The target was a PilZ domain-containing protein from Spartinivicinus.

Target sequence: MSDDIESLVEEPPQQEQRRFVRRDVKWKAAIKDKEKNAVIHALTINVSEQGVLIATNEGFKKLQLIPLMIQARIQDKKLVVYTMAEVRHVVVKTDSFQLGLLFKQIQKKDQQFFAKFAEGLI

Starting nanobody (VHH) sequence, numbered sequentially along the chain: EVQLVESGGGLVQPGGSLRLSCTTSTSLSNFWLMGWYRQAPGKQRELVASIDALGSTEYADSMKGRFTISRDNARNTVFLEMNNLTTEDTAVYYCNAKDVDPDLTEYDYWGQGTQVTVSS

Structure prediction before any mutation:
């Protein structure tokens, strides 16, 4: 009776964990929806070297590949990043959707920027 | 087929104003970035102003405060308001639309240009 799904994910206590760090940041982003001939506004929640979590008001399917633009801002400098991202997670909220996105196509310089940013180096 | 058609150019006296329009054959939402460039005789084409899919604008330093880019999605039109014109603003003005395909190659669509001449 008490063997509910064990929600305890026990992580090894070792320095060799190779998870990509995520850094909370609220940047503007956009998804191009060619079917609706529209641009869907989004906001980042956090970023890492390999992906981004965003909030938006439109739903998407897991494994869907979406064209994404991110307007990164550092100390008043703007860097615009274009990427093709794959939807890995969809979390439904009362007024929005949260999309966990994996970068499938991204320029090397932009991915390096996200890595440095997520690690707090910039 | 994507087509961009500019209008609104012409002759104006120094200190005058013009509004350029660029109408596209398709929805503006098909493009990540739209902008205005200009080319004076003997010079290279240079960015004047751009506006992205979220409405964020950029201006070349020499145009700040005098020029304003805007768009009307319902009419598939991008505008350039030009104020306090000088003879240095004489050029052919080109509308540009940029898309980025899935492999991240950037490509551009260009209009035919509209002449702006500032002289007494």
């Amino acid at each position: 009776m008490s063997d509910d799904i064990e929600s305890l994910v026990e992580e090894p206590p070792q320095q060799e964990q190779r998870r990509f760090v995520r850094r909370d940041v609220k940047w503007k982003a956009a998804i191009k929806d060619k079917e609706k001939n529209a641009v869907i506004h989004a906001l980042t929640i956090n970023v890492s070297e390999q992906g981004v979590l965003i909030a938006t008001n439109e739903g998407f399917k897991k494994l869907q590949l979406i064209p994404l633009m991110i307007q990164a801002r550092i100390q008043d400098k703007k860097l615009v990043v274009y990427t093709m991202a794959e939807v890995r997670h969809v979390v439904v909220k009362t007024d929005s959707f949260q999309l966990g996105l994996l970068f499938k196509q991204i320029q090397k310089k932009d991915q390096q920027f996200f890595a440095k940013f997520a690690e707090g180096l910039i | 087929e994507v087509q961009l058609v500019e209008s609104g150019g012409g002759l104006v006296q120094p200190g005058g104003s013009l509004r350029l329009s660029c109408t596209t054959s398709t929805s503006l939402s098909n493009f990540w970035l739209m902008g205005w460039y200009r080319q004076a005789p003997g010079k290279q084409r240079e960015l004047v102003a751009s506006i992205d899919a979220l409405g964020s604008t950029e201006y070349a330093d020499s145009m700040k405060g005098r020029f304003t880019i805007s768009r009307d999605n319902a009419r598939n039109t991008v505008f350039l308001e030009m104020n306090n014109l000088t003879t240095e603003d004489t050029a052919v003005y080109y509308c540009n639309a940029k898309d980025v395909d899935p492999d991240l190659t950037e490509y551009d669509y260009w209009g035919q240009g509209t002449q702006v001449t500032v002289s007494s």

The structures and binding effects described here, however plausible, were computed and not measured.

## Mutant 1: Val100→Thr

Computationally, the binder carrying Val100→Thr bound less favorably than the starting design, which served as the first template. The change lay in CDR3 and exchanged a methyl group for a hydroxyl, keeping the branched shape of the side chain while making it more polar. Neither version could be placed reliably on the target, so no contact could explain the difference. Val100 was retained.

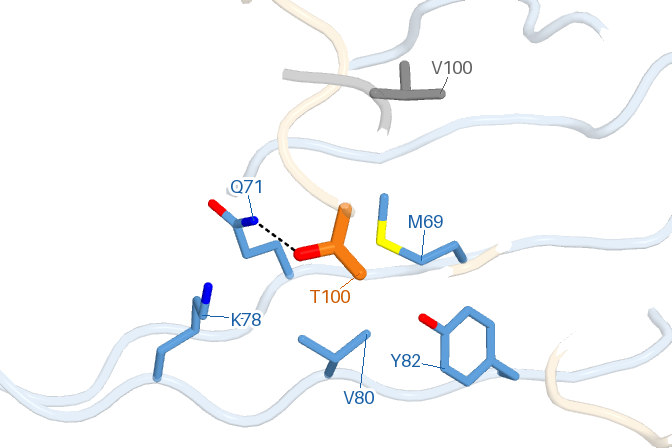
Val100→Thr, with the old binder laid onto the new pose, showing the old side chain in gray, the new one in orange and target residues, including Met69, Val80 and Tyr82, in blue. Each close-up shows one of several predicted models, with close polar atoms joined by dashes; some don't hold up in repeat predictions, and the text doesn't count them.

## Mutant 2: Trp32→Glu/Asp52→Val

When Trp32→Glu/Asp52→Val was introduced, the prediction was looser binding than for the template. The first change replaced a large aromatic side chain in CDR1 with an acid, and the second replaced an acid in CDR2 with a small hydrophobic group. The binding mode was uncertain both before and after, and the loss could not be assigned to either change. Both were discarded.

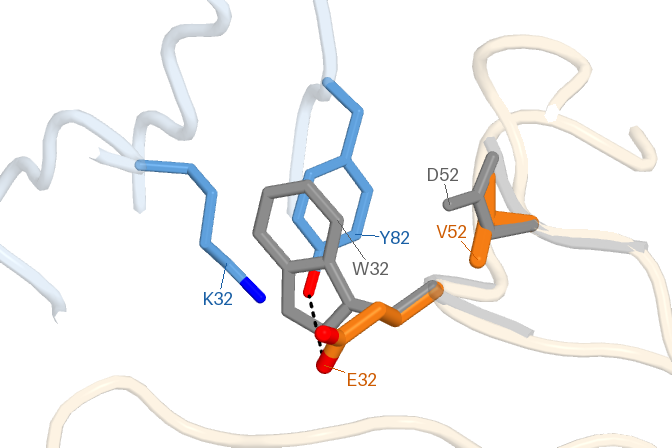
Trp32→Glu/Asp52→Val near target Lys32 and Tyr82, with the old binder laid onto the new pose.

## Mutant 3: Ser56→Asp

According to the model, Ser56→Asp likely enhanced binding. With serine at this CDR2 position, the binder had no well-defined place on the target. With aspartate it adopted a definite pose, in which the new carboxylate formed salt bridges with target Arg73 and Lys78.

A serine hydroxyl can form hydrogen bonds, but it cannot balance the charge of neighboring basic side chains. The acid probably supplied an electrostatic anchor that favored one orientation of the binder over the alternatives. This mutant became the template.

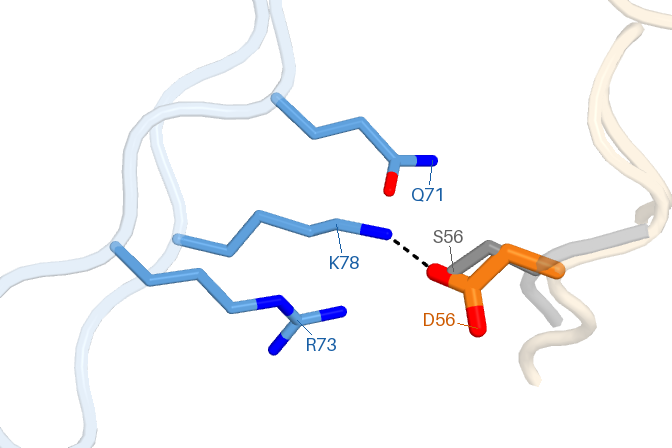
Ser56→Asp beside target Gln71, Arg73 and Lys78.

## Mutant 4: Trp32→Phe

In the calculations, the binder carrying Trp32→Phe bound far less favorably than the new template. Trp32 of CDR1 had rested against target Ala30, Lys32, Pro67, Leu68, Met69 and Tyr82, a surface offering much nonpolar contact. With phenylalanine, the model no longer settled on a bound arrangement.

Although this change preserved aromatic character, a phenyl ring is smaller than an indole and lacks its NH group. The result suggested that an aromatic ring alone was insufficient and that the patch needed the breadth of tryptophan, which was kept.

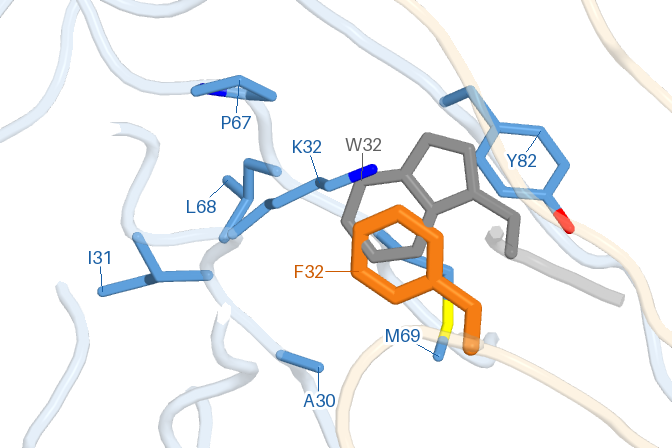
Trp32→Phe among target residues including Ala30, Lys32, Pro67, Met69 and Tyr82.

## Mutant 5: Asp52→Ser

Introducing Asp52→Ser gave much looser predicted binding. In the template, Asp52 of CDR2 formed a hydrogen bond with target Gln71, whereas the mutant had no dependable pose. Serine is also polar, but it is shorter and uncharged, and its hydroxyl may have been unable to reproduce the reach and geometry of the carboxylate. Asp52 stayed in place.

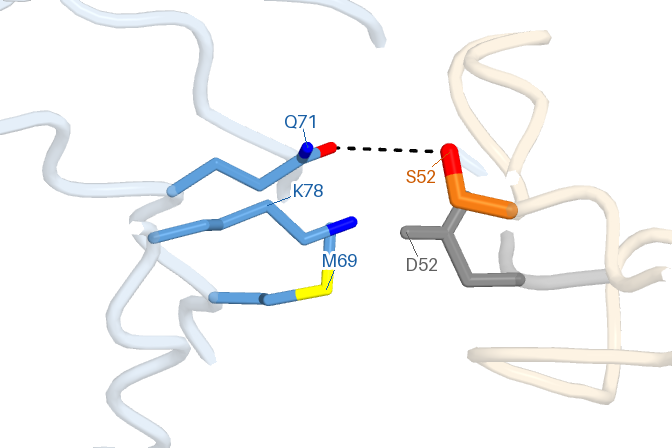
Asp52→Ser with target Met69, Gln71 and Lys78.

## Mutant 6: Leu54→Phe

The model indicated that Leu54→Phe likely diminished binding severely. Leu54, in CDR2, had lain against the target's strands, touching Lys28, Ala29, Ala30, His41, Met69 and Gln71. Once it was replaced, the position of the binder became uncertain.

Both side chains are hydrophobic, so shape was the more plausible cause. A flat, rigid ring takes up more room than leucine and may not have fitted the same space without displacing the loop. The change was not carried forward.

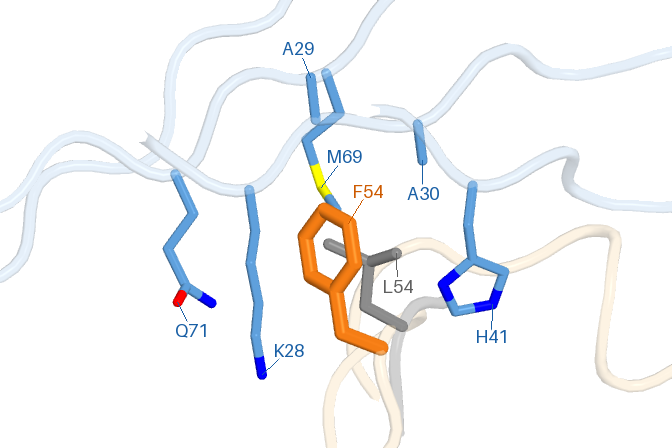
Leu54→Phe against target Lys28, Ala29, Ala30, His41, Met69 and Gln71.

## Mutant 7: Leu104→Phe

The binder carrying Leu104→Phe was computed to bind much less favorably than the template. Leu104 of CDR3 had made contact with target Thr83, Gln105, Ile106 and Gln107, where a strand gives way to a loop. No reliable complex emerged for the mutant. As at position 54, an aromatic ring may have been too bulky or too stiff for a site that accommodated leucine, and the template was left unchanged.

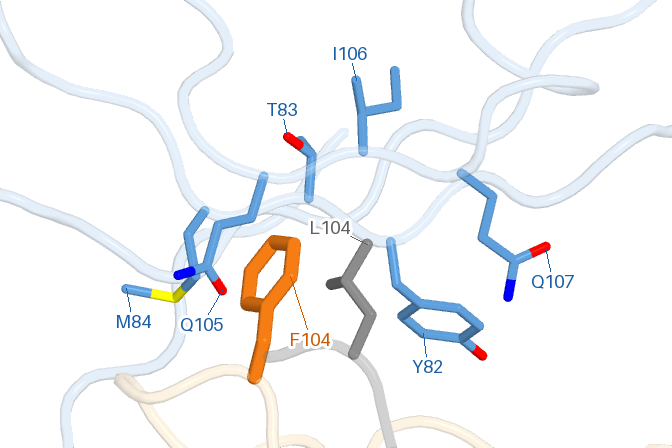
Leu104→Phe near target residues including Thr83, Gln105, Ile106 and Gln107.

## Mutant 8: Leu54→Ile/Pro102→Asp

With Leu54→Ile/Pro102→Asp introduced, the modelled binding became tighter. In CDR2, Ile54 preserved the packing of leucine against target Lys28, Ala29, Ala30, Met69 and Gln71, although it gave up the contact with His41. In CDR3, Asp102 lay against target Met84, as proline had done.

Isoleucine retained the volume and aliphatic character of leucine while moving the branch closer to the backbone. Aspartate added a negative charge and removed the backbone constraint of the proline ring. The contacts offered no clear reason for the gain, and because neither change was tested alone, neither could be given the credit. Both entered the template.

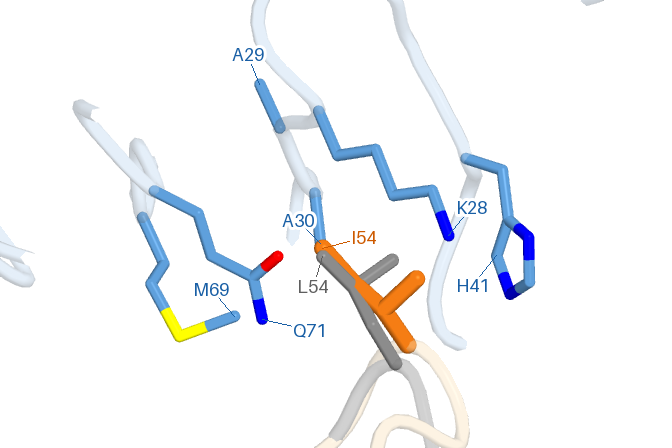
The Leu54→Ile change with target Lys28, Ala29, Ala30, His41, Met69 and Gln71.

## Mutant 9: Asp52→Ile

By the model's account, Asp52→Ile likely weakened binding a great deal. Asp52 still formed its hydrogen bond from CDR2 to target Gln71 in the updated template, but the isoleucine variant could not be positioned with any certainty. A hydrocarbon side chain cannot accept a hydrogen bond from a glutamine amide. Taken with the serine result, this suggested a specific need for the carboxylate, and the change was rejected.

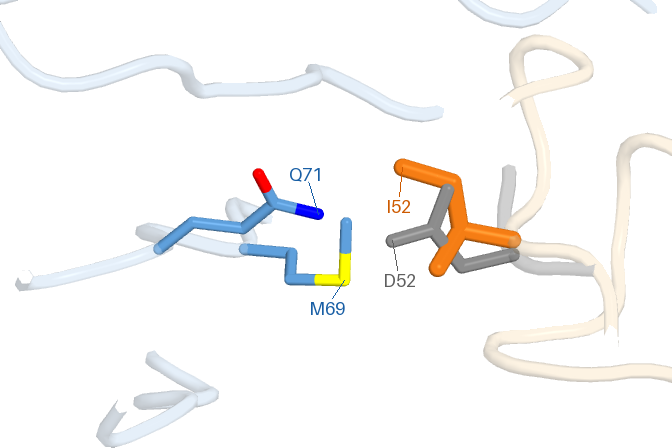
Asp52→Ile near target Met69 and Gln71, with the mutant laid onto the pose of the template.

## Mutant 10: Asn30→Pro/Asp52→Arg

Computationally, the binder carrying Asn30→Pro/Asp52→Arg compared very unfavorably with the template. In CDR1, Pro30 kept the backbone hydrogen bond that asparagine had made with target Lys32 and added packing against target Asn37. In CDR2, Arg52 lost the hydrogen bond to target Gln71, formed one with Tyr82 and touched Val80, but it also brought its positive charge close to that of target Lys78.

The binder shifted on the target, with consequences elsewhere: Ile54 lost contact with target Ala29 and Ala30, and Leu104 with target Ile106. Charge repulsion and the length of arginine were plausible causes, although a contribution from proline could not be excluded. The new local contacts apparently did not repay the wider disturbance, and neither change was kept.

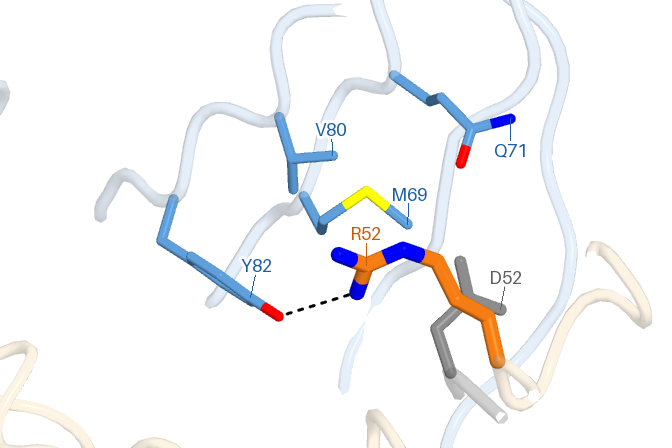
The Asp52→Arg change with target Met69, Gln71, Val80 and Tyr82.

## Mutant 11: Ile54→His

When Ile54→His was introduced, much looser binding was predicted. Isoleucine had fitted against target Lys28, Ala29, Ala30, Met69 and Gln71, while histidine left the binding mode unresolved. Like phenylalanine, histidine placed a planar ring at this CDR2 position, and it added polarity as well. The two results together implied a preference for a branched aliphatic side chain, and Ile54 was retained.

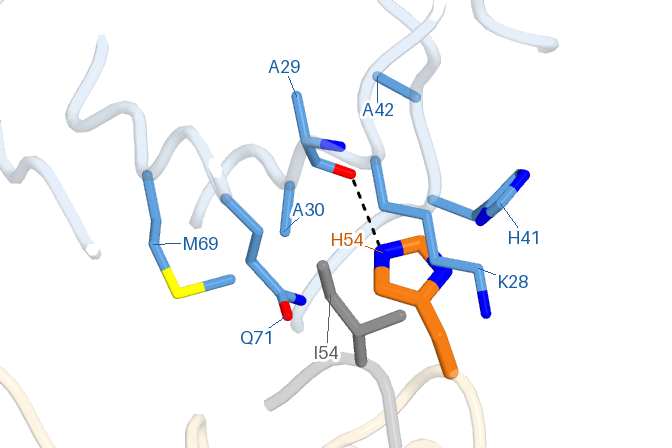
Ile54→His among target residues including Lys28, Ala30, His41, Met69 and Gln71.

## Mutant 12: Asn30→Lys

Judging from the model, Asn30→Lys likely strengthened binding. This CDR1 residue made a backbone hydrogen bond with target Lys32 both before and after the change, as was reasonable for an interaction of the main chain. Lysine acquired no new partner, so the contacts did not account for the improvement. An effect on loop conformation or overall charge was possible but remained conjecture. Lys30 joined Ile54, Asp56 and Asp102 in the template.

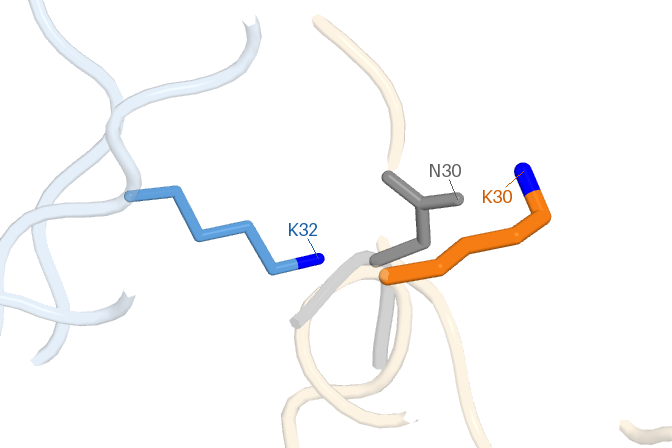
Asn30→Lys beside target Lys32.

## Mutant 13: Asp56→Ser

The binder carrying Asp56→Ser was calculated to bind far less favorably than the template. Restoring the original CDR2 residue removed the salt bridges with target Arg73 and Lys78, and the serine only grazed target Gln71 and Lys78. This reversion indicated that the changes accumulated at positions 30, 54 and 102 could not compensate for losing the acid. Asp56 was kept.

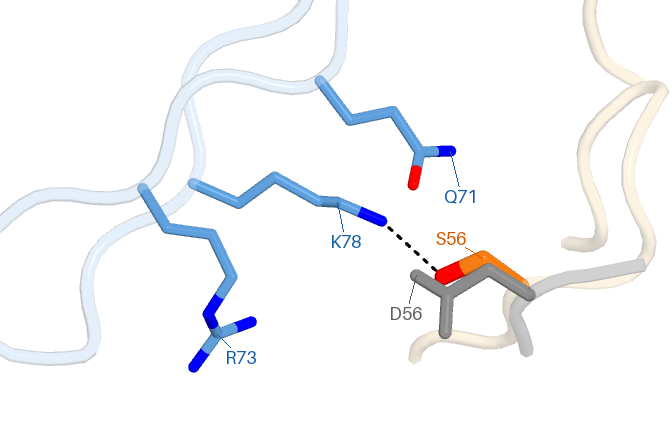
Asp56→Ser with target Gln71, Arg73 and Lys78.

## Mutant 14: Asp56→Leu

Introducing Asp56→Leu loosened the predicted binding sharply. The CDR2 salt bridges with target Arg73 and Lys78 were no longer possible, and no trustworthy pose remained. Leucine can in principle pack along the methylene groups of arginine and lysine, but it offers nothing to their charged ends, which was probably what mattered here. The mutant was set aside.

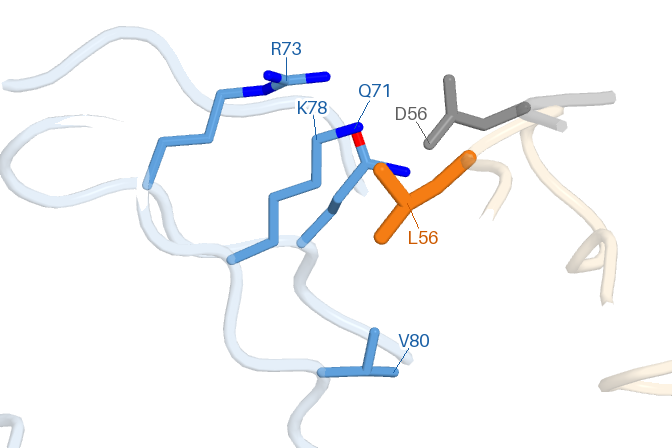
Asp56→Leu near target Gln71, Arg73, Lys78 and Val80.

## Mutant 15: Asp56→Gln

According to the model, Asp56→Gln likely reduced binding greatly. Where aspartate had paired CDR2 with target Arg73 and Lys78, glutamine left the binder without a defined orientation. Its amide can form hydrogen bonds, but the side chain is neutral and longer. Since serine, leucine and glutamine all fared poorly despite their different sizes and polarities, the missing negative charge was the simplest common explanation. The template again kept Asp56.

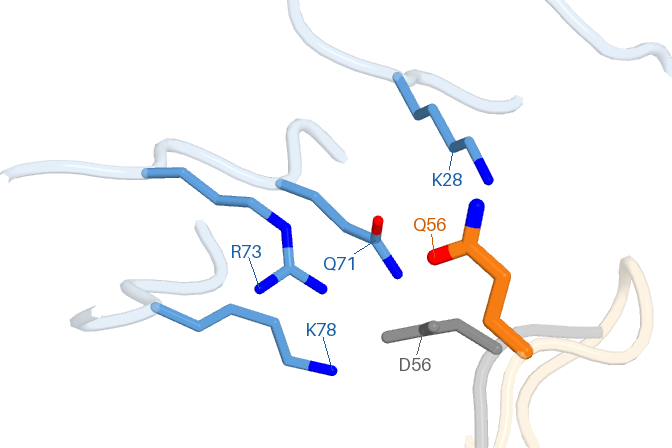
Asp56→Gln with target Lys28, Gln71, Arg73 and Lys78, the mutant being laid onto the pose of the template.

## Mutant 16: Trp32→Ile/Asp52→Gln

In the computed comparison, the binder carrying Trp32→Ile/Asp52→Gln bound much less favorably than the template. Trp32 of CDR1 had covered target Ala30, Ile31, Lys32, Pro67, Leu68, Met69 and Tyr82, and Asp52 of CDR2 had bonded to target Gln71. The double mutant could not be placed convincingly.

Isoleucine offered much less surface than tryptophan, while glutamine lengthened the side chain at position 52 and removed its charge. Both positions had been sensitive to single changes, so either or both could have been responsible. Neither change was adopted.

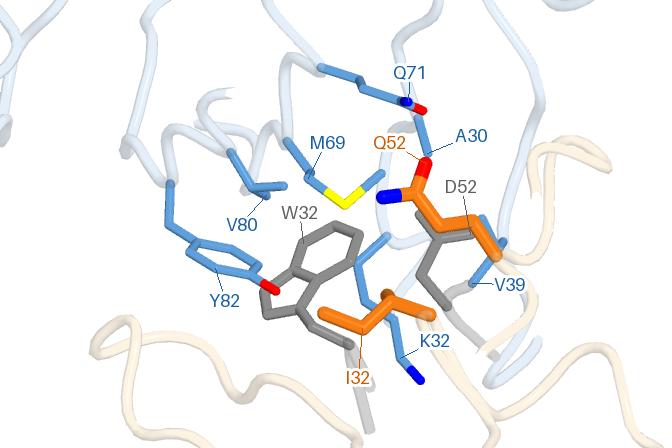
Trp32→Ile/Asp52→Gln among target residues including Ala30, Lys32, Met69, Gln71 and Tyr82.

## The resulting design and the preferences of the target

The best design overall was mutant 12, which carried Asn30→Lys/Leu54→Ile/Ser56→Asp/Pro102→Asp. It was predicted to bind far better than the starting nanobody, and its interface was modelled with confidence.

Final sequence: EVQLVESGGGLVQPGGSLRLSCTTSTSLSKFWLMGWYRQAPGKQRELVASIDAIGDTEYADSMKGRFTISRDNARNTVFLEMNNLTTEDTAVYYCNAKDVDDDLTEYDYWGQGTQVTVSS

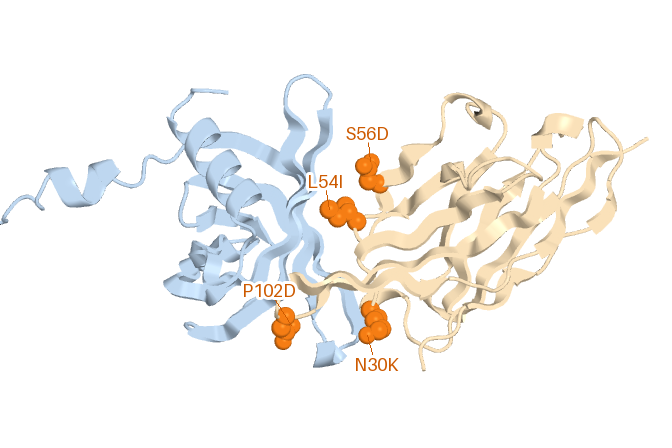
The whole final complex, with the target in pale blue, the binder in pale orange and the side chains that differ from the start as orange spheres.

The predictions favored a binder that combined closely fitted hydrophobic side chains with acids facing the target's basic residues. The best-supported preference was for aspartate at binder position 56, opposite target Arg73 and Lys78. They also favored aspartate at 52 for the hydrogen bond to target Gln71, tryptophan at 32 over the patch around target Met69 and Tyr82, a branched aliphatic residue at 54, and leucine at 104. Lysine was preferred to asparagine at 30, although the contact there ran through the backbone.

In the final model, binder Glu58, Asp99 and Asp102 formed further salt bridges with target Lys78, Lys32 and Lys34, respectively. Binder Ser27 and Ser29 met target Asn37, while binder Ala53 and Val100 lay against target Val39 and Tyr82, respectively. The individual worth of these contacts was not established.

The changes to avoid, according to the predictions, were neutral residues at 56, a smaller side chain at 32, aromatic rings at 54 or 104, and replacement of the acid at 52, probably including any positive charge brought near target Lys78. At the packing positions, a matching shape appeared to count for more than hydrophobicity alone.